# An antibody Fv against the helical face of acyl carrier protein

## The site

The problem at this site is to cover small hydrophobic patches without stranding the charged and polar groups between them. The target is a bacterial acyl carrier protein, a small, acidic, mostly helical protein, and the binder is an antibody Fv with a heavy chain (HC) and a light chain (LC). All structures and binding changes here are computed predictions, not laboratory measurements.

Target: MSEVLTLDVVMDGLVGIVRDIAGVDVEPGPERGELSFTDDLDIDSLSMVEVVVAAEDEFMVTVPDAQIPKLVTLGDAAAYIHGEIVRTAK

Starting Fv: VH: QVQLQETGGGLVQPGGSMKISCVTSGFTSDRYDLSWVRQSPGKGLEWVAEILNYGDYYTTYYAPSVKGRFTVSRDDSQNMVYLQMNNLRAEDTGIYYCAQSSPDDGAMDYWGQGTTVTVSS VL: DIVLTQTPLTLPVSPGQRATISCRASQSLLLRDYNNLNWYQQKPGQPPKLLVHAASNLASGVPARFSGSGSGTDFTLTIHPVEPEDFATYYCQQTFSARLTFGGGTKLEIK

A model of the two together, with the target as the first chain:
């Protein structure tokens, strides 16, 4: 996956990861970025590590350990990952 | 050199509003986060709000004591971060610092000198 | 919100001695192998200054007489030997939650 990935593609990947880990389906639409991993998606701290590891593998990015707590919503994670894809693209 | 400078503090009556600013300079990274931290006279530090730069978006978080009354925003073209404070209360009195967090370690590496906000009749 | 309890509130020491400051969190701050706990120093009339991040990593320019240790819920800042410029207030801070909190502070005083 390269610099041509869009935010929507990253979001779709994260939705898939959430489904795989927590069994939660996320409805399409602009509101999905507001969903909280903990409060809306039933992803606790341990499962959040699994989400991050899966995202790192799928998108070929690195998420620093200090950054993980700042990824509160699905939108936060998608924006961070997309920003890293764009920043590291050649 | 990274530098942060708060401005805009002063005296305000309870129920009033005030906007304070943080001027930033010397950053070599295009991605960094800024927090507001306050300190009441003779008391400890209280985190107030943070605005995070995710590249595509800014995200904001607030302490429960200020949520709904305070709004943090930023204008990276002018190197400014703002804190709009509405419906001010006596307990909001204190020195307000802006602080910048490193994206790598999440710690507040750089602090301004602070600006004093006094809420009093 | 995560509560950080610092002890003692006031710590009198003489220069040359060891100072040990405790921070206890209301829940574990460990995620992966990362402890989301920082330490700051604040001298009168000055803003806080970062000393330690991730429980044990000294910030750039911080003297080696400072050290951080601990994991999970129990953390310690140690100063050995205490120098005259170290008399200040010390705060722990958690970053495990996006709603950041500080400890109440420990004032290091001349004995």
């Amino acid at each position: 996956m390269s610099e041509v990935l869009t935010l929507d593609v990253v979001m779709d990947g994260l939705v898939g990861i959430v489904r795989d880990i927590a069994g939660v389906d996320v409805e399409p639409g602009p509101e999905r970025g507001e969903l909280s991993f903990t409060d809306d998606l039933d992803i606790d701290s341990l499962s959040m590590v699994e989400v991050v590891v899966a995202a790192e593998d799928e998108f070929m990015v690195t998420v620093p350990d200090a950054q993980i707590p700042k990824l509160v919503t699905l939108g936060d994670a998608a924006a961070y990952i997309h920003g890293e894809i764009v920043r590291t693209a050649k | 050199q990274v530098q942060l400078q708060e401005t805009g503090g002063g005296l305000v009556q309870p129920g009033g509003s005030m906007k304070i600013s943080c001027v930033t300079s010397g950053f070599t990274s295009d991605r960094y986060d800024l927090s507001w931290v306050r300190q009441s006279p003779g008391k400890g530090l209280e985190w107030v709000a943070e605005i995070l730069n995710y590249g595509d978006y800014y995200t904001t978080y607030y302490a429960p004591s200020v949520k709904g009354r305070f709004t943090v925003s930023r204008d990276d073209s002018q190197n400014m971060v703002y804190l709009q404070m509405n419906n001010l209360r006596a307990e909001d009195t204190g020195i307000y610092y802006c602080a910048q967090s490193s994206p790598d370690d999440g710690a507040m590496d750089y602090w301004g000198q602070g600006t004093t906000v006094t809420v009093s009749s | 919100d995560i509560v950080l309890t610092q002890t003692p509130l006031t710590l009198p020491v003489s220069p040359g001695q060891r100072a040990t400051i405790s921070c206890r969190a209301s829940q574990s701050l460990l995620l992966r192998d990362y402890n989301n706990l920082n330490w700051y120093q604040q001298k009168p009339g000055q803003p806080p200054k970062l000393l330690v991040h991730a429980a044990s990593n000294l910030a750039s320019g911080v003297p080696a007489r400072f050290s951080g240790s601990g994991s999970g819920t129990d953390f310690t800042l140690t100063i050995h030997p205490v120098e005259p410029e170290d008399f200040a207030t010390y705060y722990c801070q958690q970053t495990f939650s996006a709603r950041l909190t500080f400890g109440g502070g420990t004032k290091l005083e001349i004995k």

Numbering is sequential along each chain rather than by an antibody scheme. Binder residues are marked HC or LC, and unmarked residues belong to the target.

Initially, HC R31 and HC D33 form salt bridges with E84 and K70, while CDR-H2 lies along D76, A79, Y80 and H82. CDR-L1 covers S45, V49 and the stretch from D65 to P69. Each mutant is built on and compared with the incumbent, the best design so far.

## CDR-H2 and CDR-L1

HC Y58S is predicted to be beneficial and becomes the incumbent. Neither side chain keeps a steady contact with the target. Nearby, HC D33 gains packing against K70, while HC Y54 and HC D56 lose hydrogen bonds to the K70 backbone and H82. The contacts do not explain the gain, though the smaller residue may let CDR-H2 settle differently.

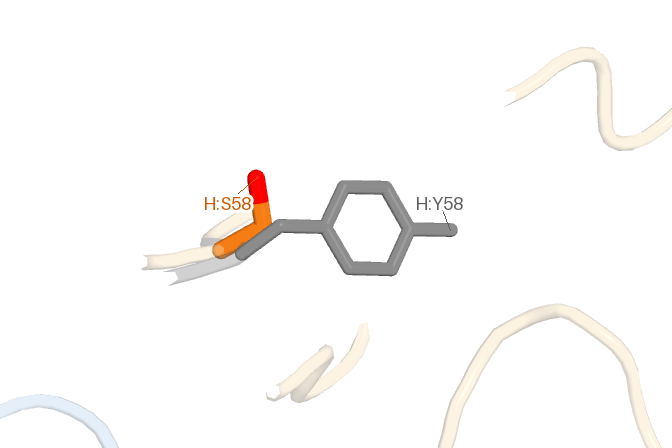
HC Y58S, with no target residue close enough to draw; close-ups show old side chains in gray, new ones in orange and target residues in blue. The close-ups each come from a single predicted structure, whose polar contacts are dashed; the text goes by what most predictions agree on, which may be fewer bonds.

With LC N36F, predicted affinity increases, and the mutation is carried forward. The asparagine in CDR-L1 only grazes P69, whereas phenylalanine lies against D65, A66 and P69. Alanine and proline offer nonpolar surfaces that suit an aromatic ring. That packing probably outweighs the new proximity of two negative charges, LC D33 and D65.

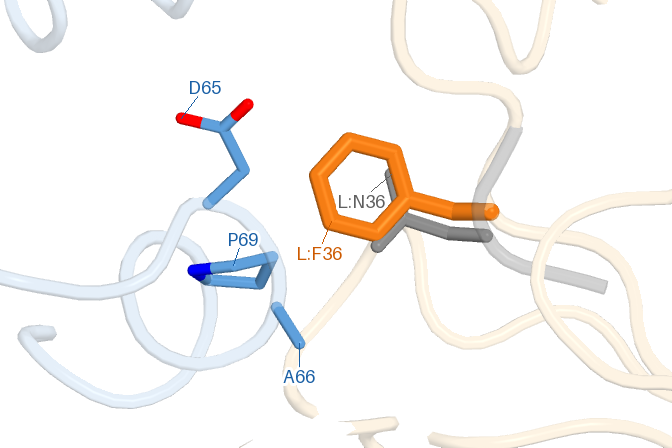
LC N36F with target D65, A66 and P69.

HC T59Y is inferior by the score. Threonine has only a faint contact with D76; tyrosine covers G75 and D76 and hydrogen-bonds to the G75 backbone. However, HC Y57 loses its own contacts with those residues, and HC Y54 loses a hydrogen bond to Q67. The new ring seems to compete with its neighbor for the same surface.

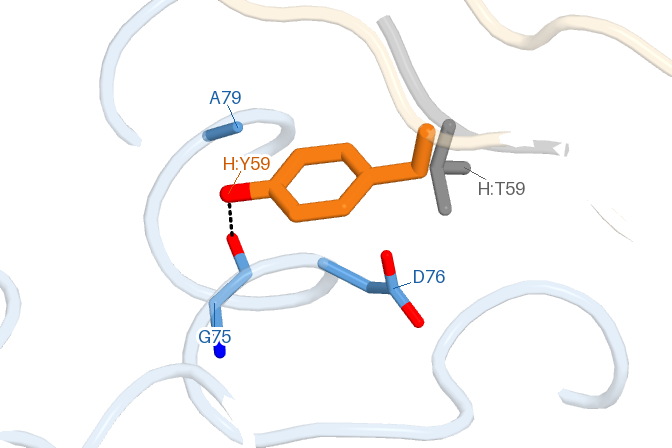
HC T59Y with target G75, D76 and A79.

## CDR-H1, CDR-L3 and their neighbors

The predicted effect of HC L34M is negative. This CDR-H1 position makes no lasting target contact with either residue, yet HC Y57 loses its packing on G75 and D76 and its bond to the D76 backbone. Any effect is presumably indirect, through the packing beneath the loops.

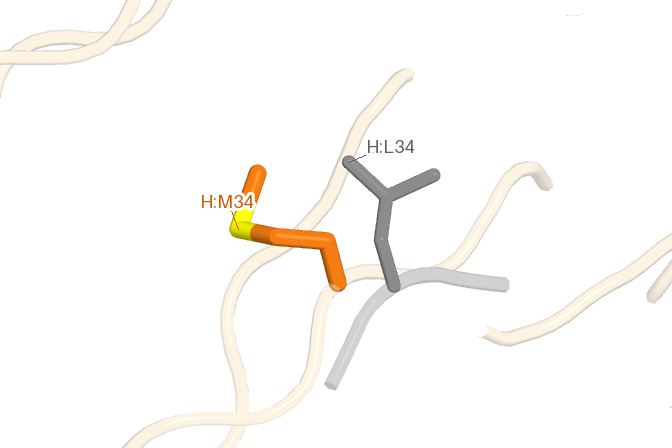
HC L34M, with no target residue close enough to draw.

LC F96L is predicted to diminish binding. The phenylalanine in CDR-L3 brushes S45 and P69, while leucine reaches only P69. Across the interface, HC Y54 loses its hydrogen bond to Q67.

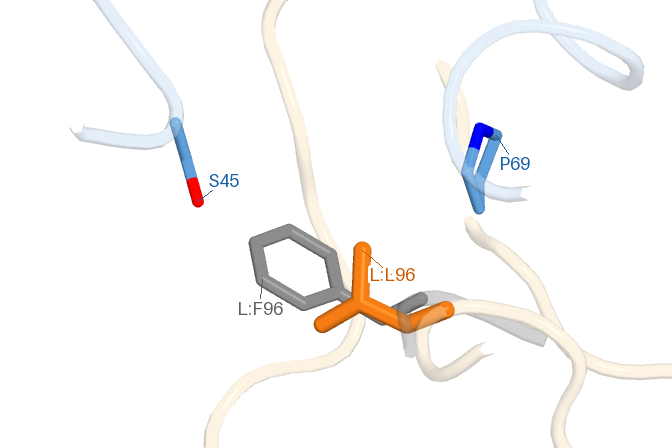
LC F96L with target S45 and P69.

For LC F96V, predicted affinity decreases sharply. Valine also falls short of S45, and the same bond to Q67 disappears, now along with the HC Y57 hydrogen bonds to D76. The penalty grows as the side chain shortens, suggesting that reach here helps seat the whole Fv despite the light contact.

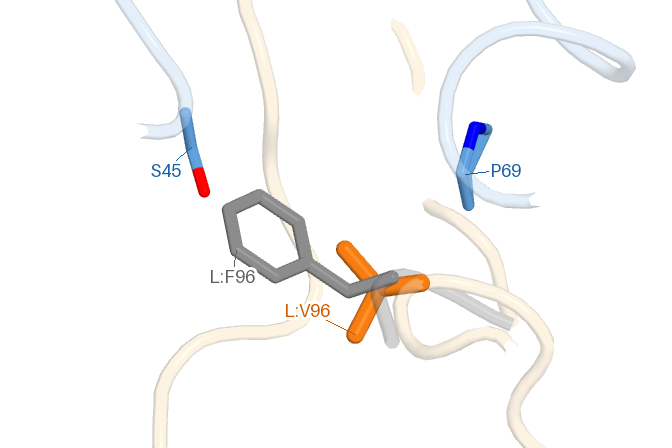
LC F96V with target S45 and P69.

HC D33Y/L34M/D109K is predicted to boost binding, and all three mutations enter the incumbent. HC Y33 gives up the aspartate's salt bridge to K70 but still packs against that lysine, and adds packing and a hydrogen bond with Q67. HC Y54 leaves Q67 and gains hydrogen bonds to the backbone of G83 and E84.

HC M34 and HC K109, the latter in CDR-H3, have no persistent target contact, although replacing two aspartates could ease repulsion from an acidic target. The tyrosine is a plausible contributor, but no mutation can take the credit alone, and HC L34M by itself is predicted to be deleterious.

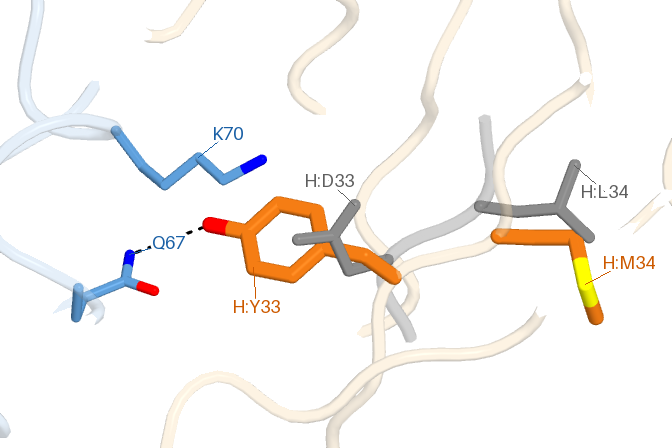
HC D33Y and L34M with target Q67 and K70.

LC S97L is predicted to be strongly deleterious. Serine sits at the edge of P69, but the mutant adopts a different pose, with leucine against E3 and L5 near the target's N terminus. A bulky hydrophobic residue may fit the original arrangement poorly or favor a competing patch.

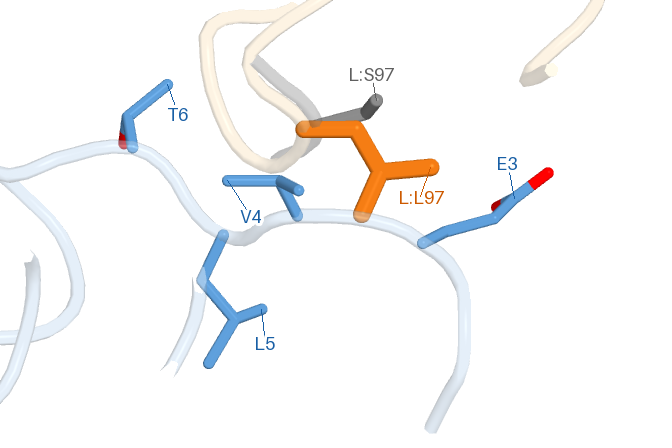
LC S97L with target E3, V4, L5 and T6, the old binder laid onto the new pose.

## The heavy chain around Q67 and Y80

Predicted affinity decreases with HC Y54W. The tyrosine packs along Y80, G83, E84 and R87, and hydrogen-bonds to the G83 and E84 backbone and the E84 and R87 side chains. Tryptophan retains only the packing on Y80. Its larger ring lacks the hydroxyl, which can both donate and accept hydrogen bonds and probably suits this polar end of the helix.

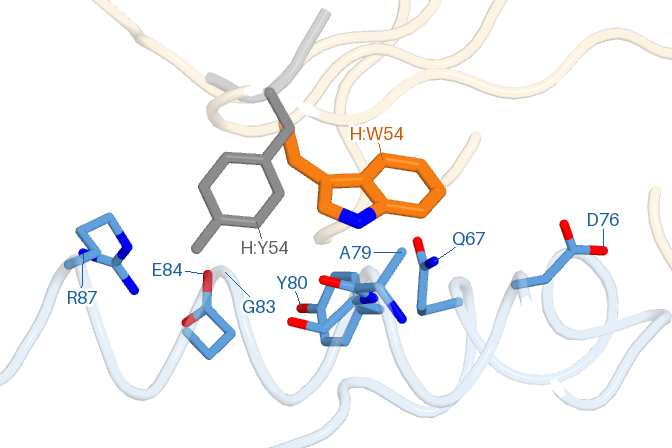
HC Y54W with target Q67, D76, A79, Y80, G83, E84 and R87.

HC P103F has a large negative predicted effect. Both residues rest against Q67 and Y80, and the mutant even adds a hydrogen bond from its backbone to Q67. However, HC Y54 loses contact with R87. Proline may hold CDR-H3 in a useful shape, or the phenyl ring may crowd its neighbors.

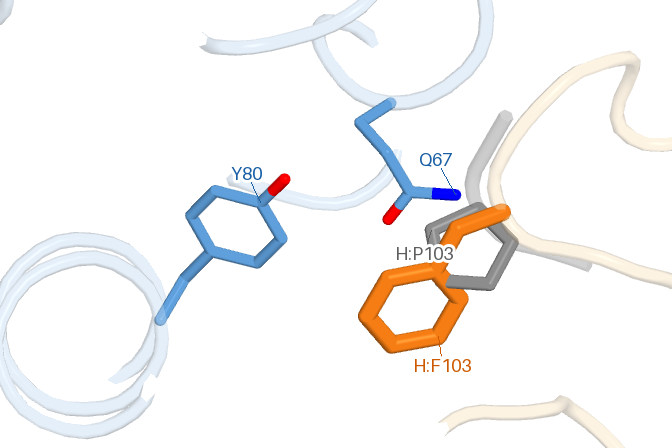
HC P103F with target Q67 and Y80.

HC Y33F/D104Y with LC R32N is far inferior by the score. The mutations remove the hydroxyl from the ring that bonds to Q67, put a bulky ring where aspartate skims P64 and A66, and shorten the arginine lying against V49. The complex cannot be modelled reliably, so the new contacts are unknown and blame cannot be assigned.

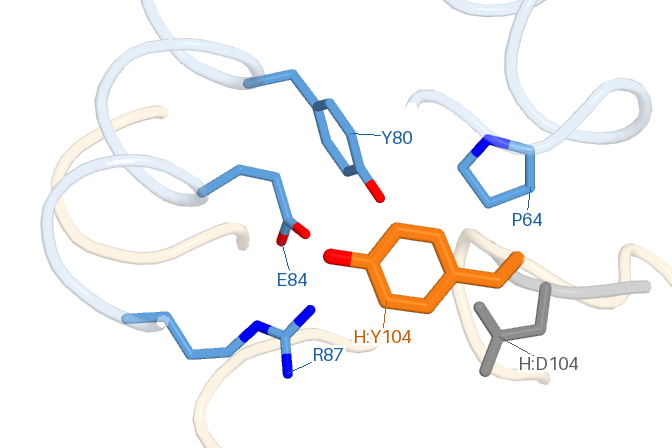
HC D104Y with target P64, Y80, E84 and R87, the mutant laid onto the earlier design's pose.

## The light-chain patch and the CDR-H2 flank

LC Y34A is predicted to diminish binding greatly. Tyrosine covers D65 and A66 beside LC F36, while alanine makes no steady contact, and HC P103 also loses its packing on Q67. The ring probably both covers this patch and supports the neighboring CDR-H3.

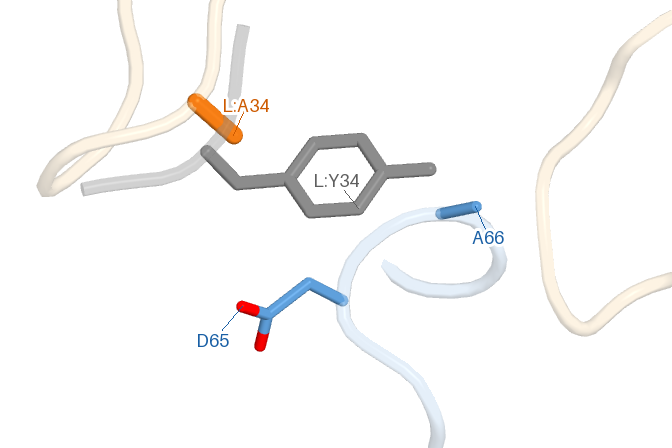
LC Y34A with target D65 and A66.

HC R31W/Y54D/Y57W causes a large decrease in predicted affinity. HC W31 trades the E84 salt bridge, and an unfavorable approach to R87, for packing on Y80, G83 and R87. HC D54 abandons the tyrosine's network for A79 and H82. HC W57 keeps A79 but exchanges L7 and H82 for G33, G75 and a hydrogen bond to D76. Losing the polar contacts around E84 is a plausible cost, though the three effects cannot be separated.

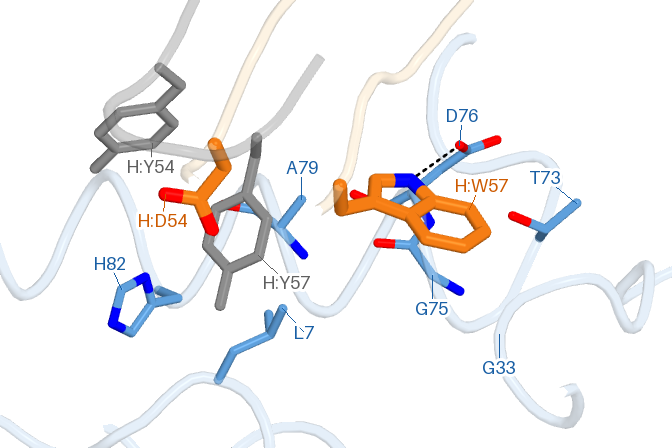
HC Y54D and Y57W with target L7, G33, T73, G75, D76, A79 and H82, the old binder laid onto the new pose.

LC L31W is predicted to be highly deleterious. Leucine fits against S45 and V49; tryptophan keeps V49, reaches I68 and hydrogen-bonds to the S45 backbone. Meanwhile, HC Y54 loses its backbone bonds to G83 and E84 and returns to Q67. The larger ring may shift the Fv enough to spoil contacts on the far side.

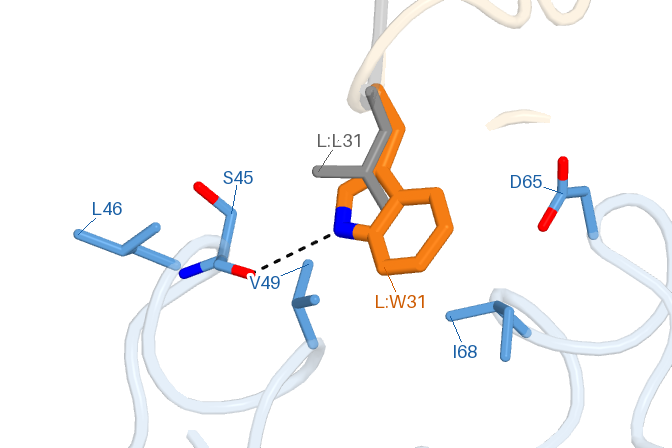
LC L31W with target S45, L46, V49, D65 and I68.

LC F96R is predicted to be neutral, so the incumbent stays. Arginine replaces the light touches on S45 and P69 with a hydrogen bond to S45. Together with leucine and valine, tested on an earlier incumbent, this suggests that length matters more here than aromatic character.

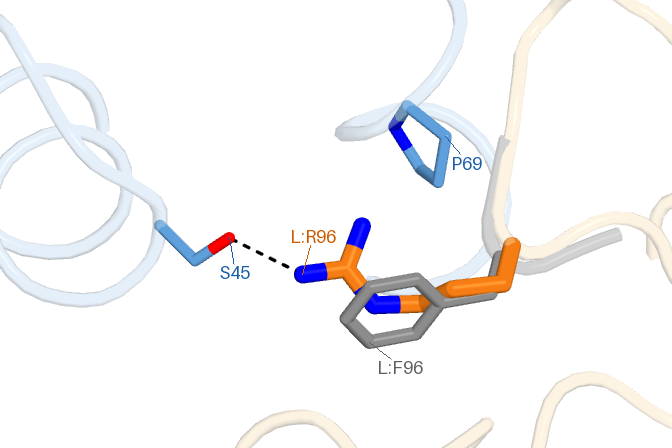
LC F96R with target S45 and P69.

With LC L31G, the predicted effect is strongly negative. Glycine leaves S45 and V49 without the leucine's packing and may loosen the loop; HC Y54 also loses R87. Since tryptophan fares badly too, this position appears to need a medium-sized hydrophobic side chain.

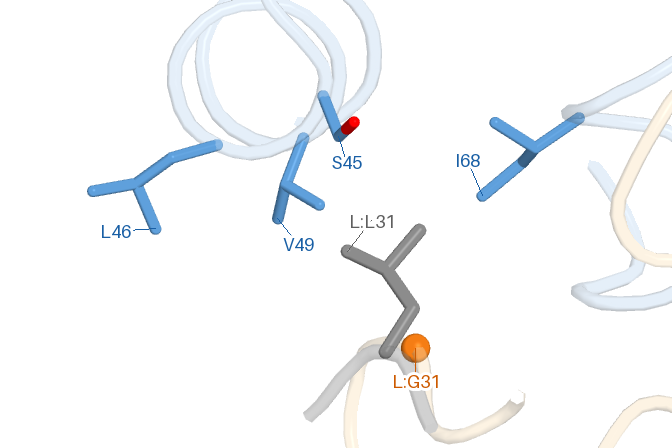
LC L31G with target S45, L46, V49 and I68.

HC Y57G is predicted to diminish binding. Tyrosine spans the nonpolar L7 and A79 and hydrogen-bonds to H82, and glycine does neither. A new salt bridge from HC D30 to R87 and a hydrogen bond from HC R31 to Y80 apparently fail to compensate.

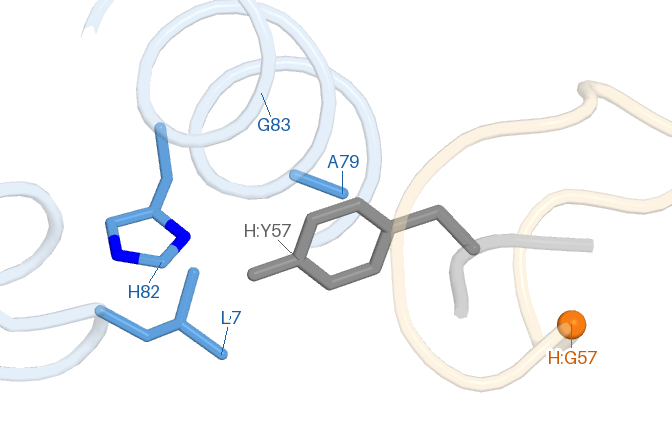
HC Y57G with target L7, A79, H82 and G83.

HC E50Y/Y57L/T59E is markedly inferior by the score, and the pose changes. HC Y50 loses the glutamate's salt bridge to K70 and merely grazes T6. HC L57 keeps only A79, while HC E59 trades threonine's faint contact with D76 for a hydrogen bond to H82. Removing the charged partner of K70 may help unseat the Fv, but no mutant tests that alone.

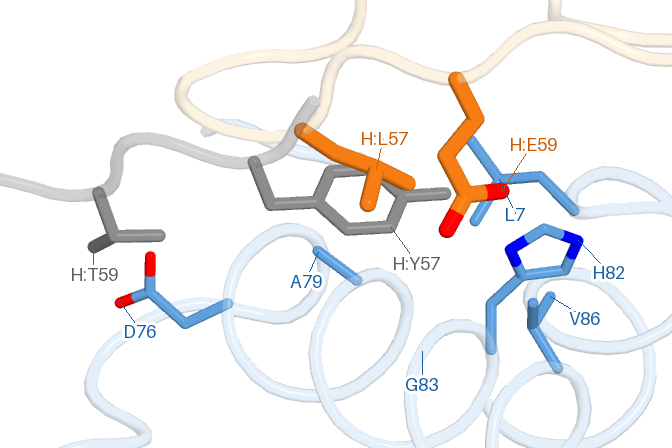
HC Y57L and T59E with target L7, D76, A79, H82, G83 and V86.

## The assembled interface

The best design carries HC D33Y/L34M/Y58S/D109K and LC N36F. Its interface is modelled with confidence, and it is far superior to the starting Fv by the score.

Final Fv: VH: QVQLQETGGGLVQPGGSMKISCVTSGFTSDRYYMSWVRQSPGKGLEWVAEILNYGDYSTTYYAPSVKGRFTVSRDDSQNMVYLQMNNLRAEDTGIYYCAQSSPDDGAMKYWGQGTTVTVSS VL: DIVLTQTPLTLPVSPGQRATISCRASQSLLLRDYNFLNWYQQKPGQPPKLLVHAASNLASGVPARFSGSGSGTDFTLTIHPVEPEDFATYYCQQTFSARLTFGGGTKLEIK

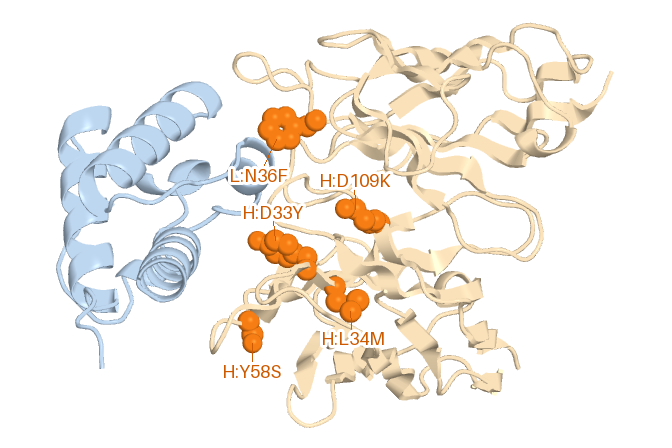
The final complex, with the target in pale blue, the binder in pale orange and side chains that differ from the start as orange spheres.

## What the target wants

On the light chain, the predictions favor aromatic rings at LC 34 and LC 36 over D65, A66 and P69, and a leucine-sized residue at LC 31 against S45 and V49. They also favor a side chain at LC 96 long enough to reach S45, and serine over leucine at LC 97.

On the heavy chain, they favor tyrosines that combine packing with hydrogen bonding: HC Y54 along Y80 to R87, and HC Y57 between L7, A79 and H82. Proline is preferred to phenylalanine at HC 103, and serine to tyrosine at HC 58. HC Y33 against Q67 and K70, and the salt bridges from HC E50 to K70 and HC R31 to E84, belong to the favored interface, though they are tested only in combinations.

The predictions disfavor both stripping these packing side chains and adding bulk at LC 31, HC 54, HC 59 or HC 103. A new local contact often comes with losses elsewhere, so each mutation needs judging across the whole interface, with particular attention to HC Y54 and HC Y57.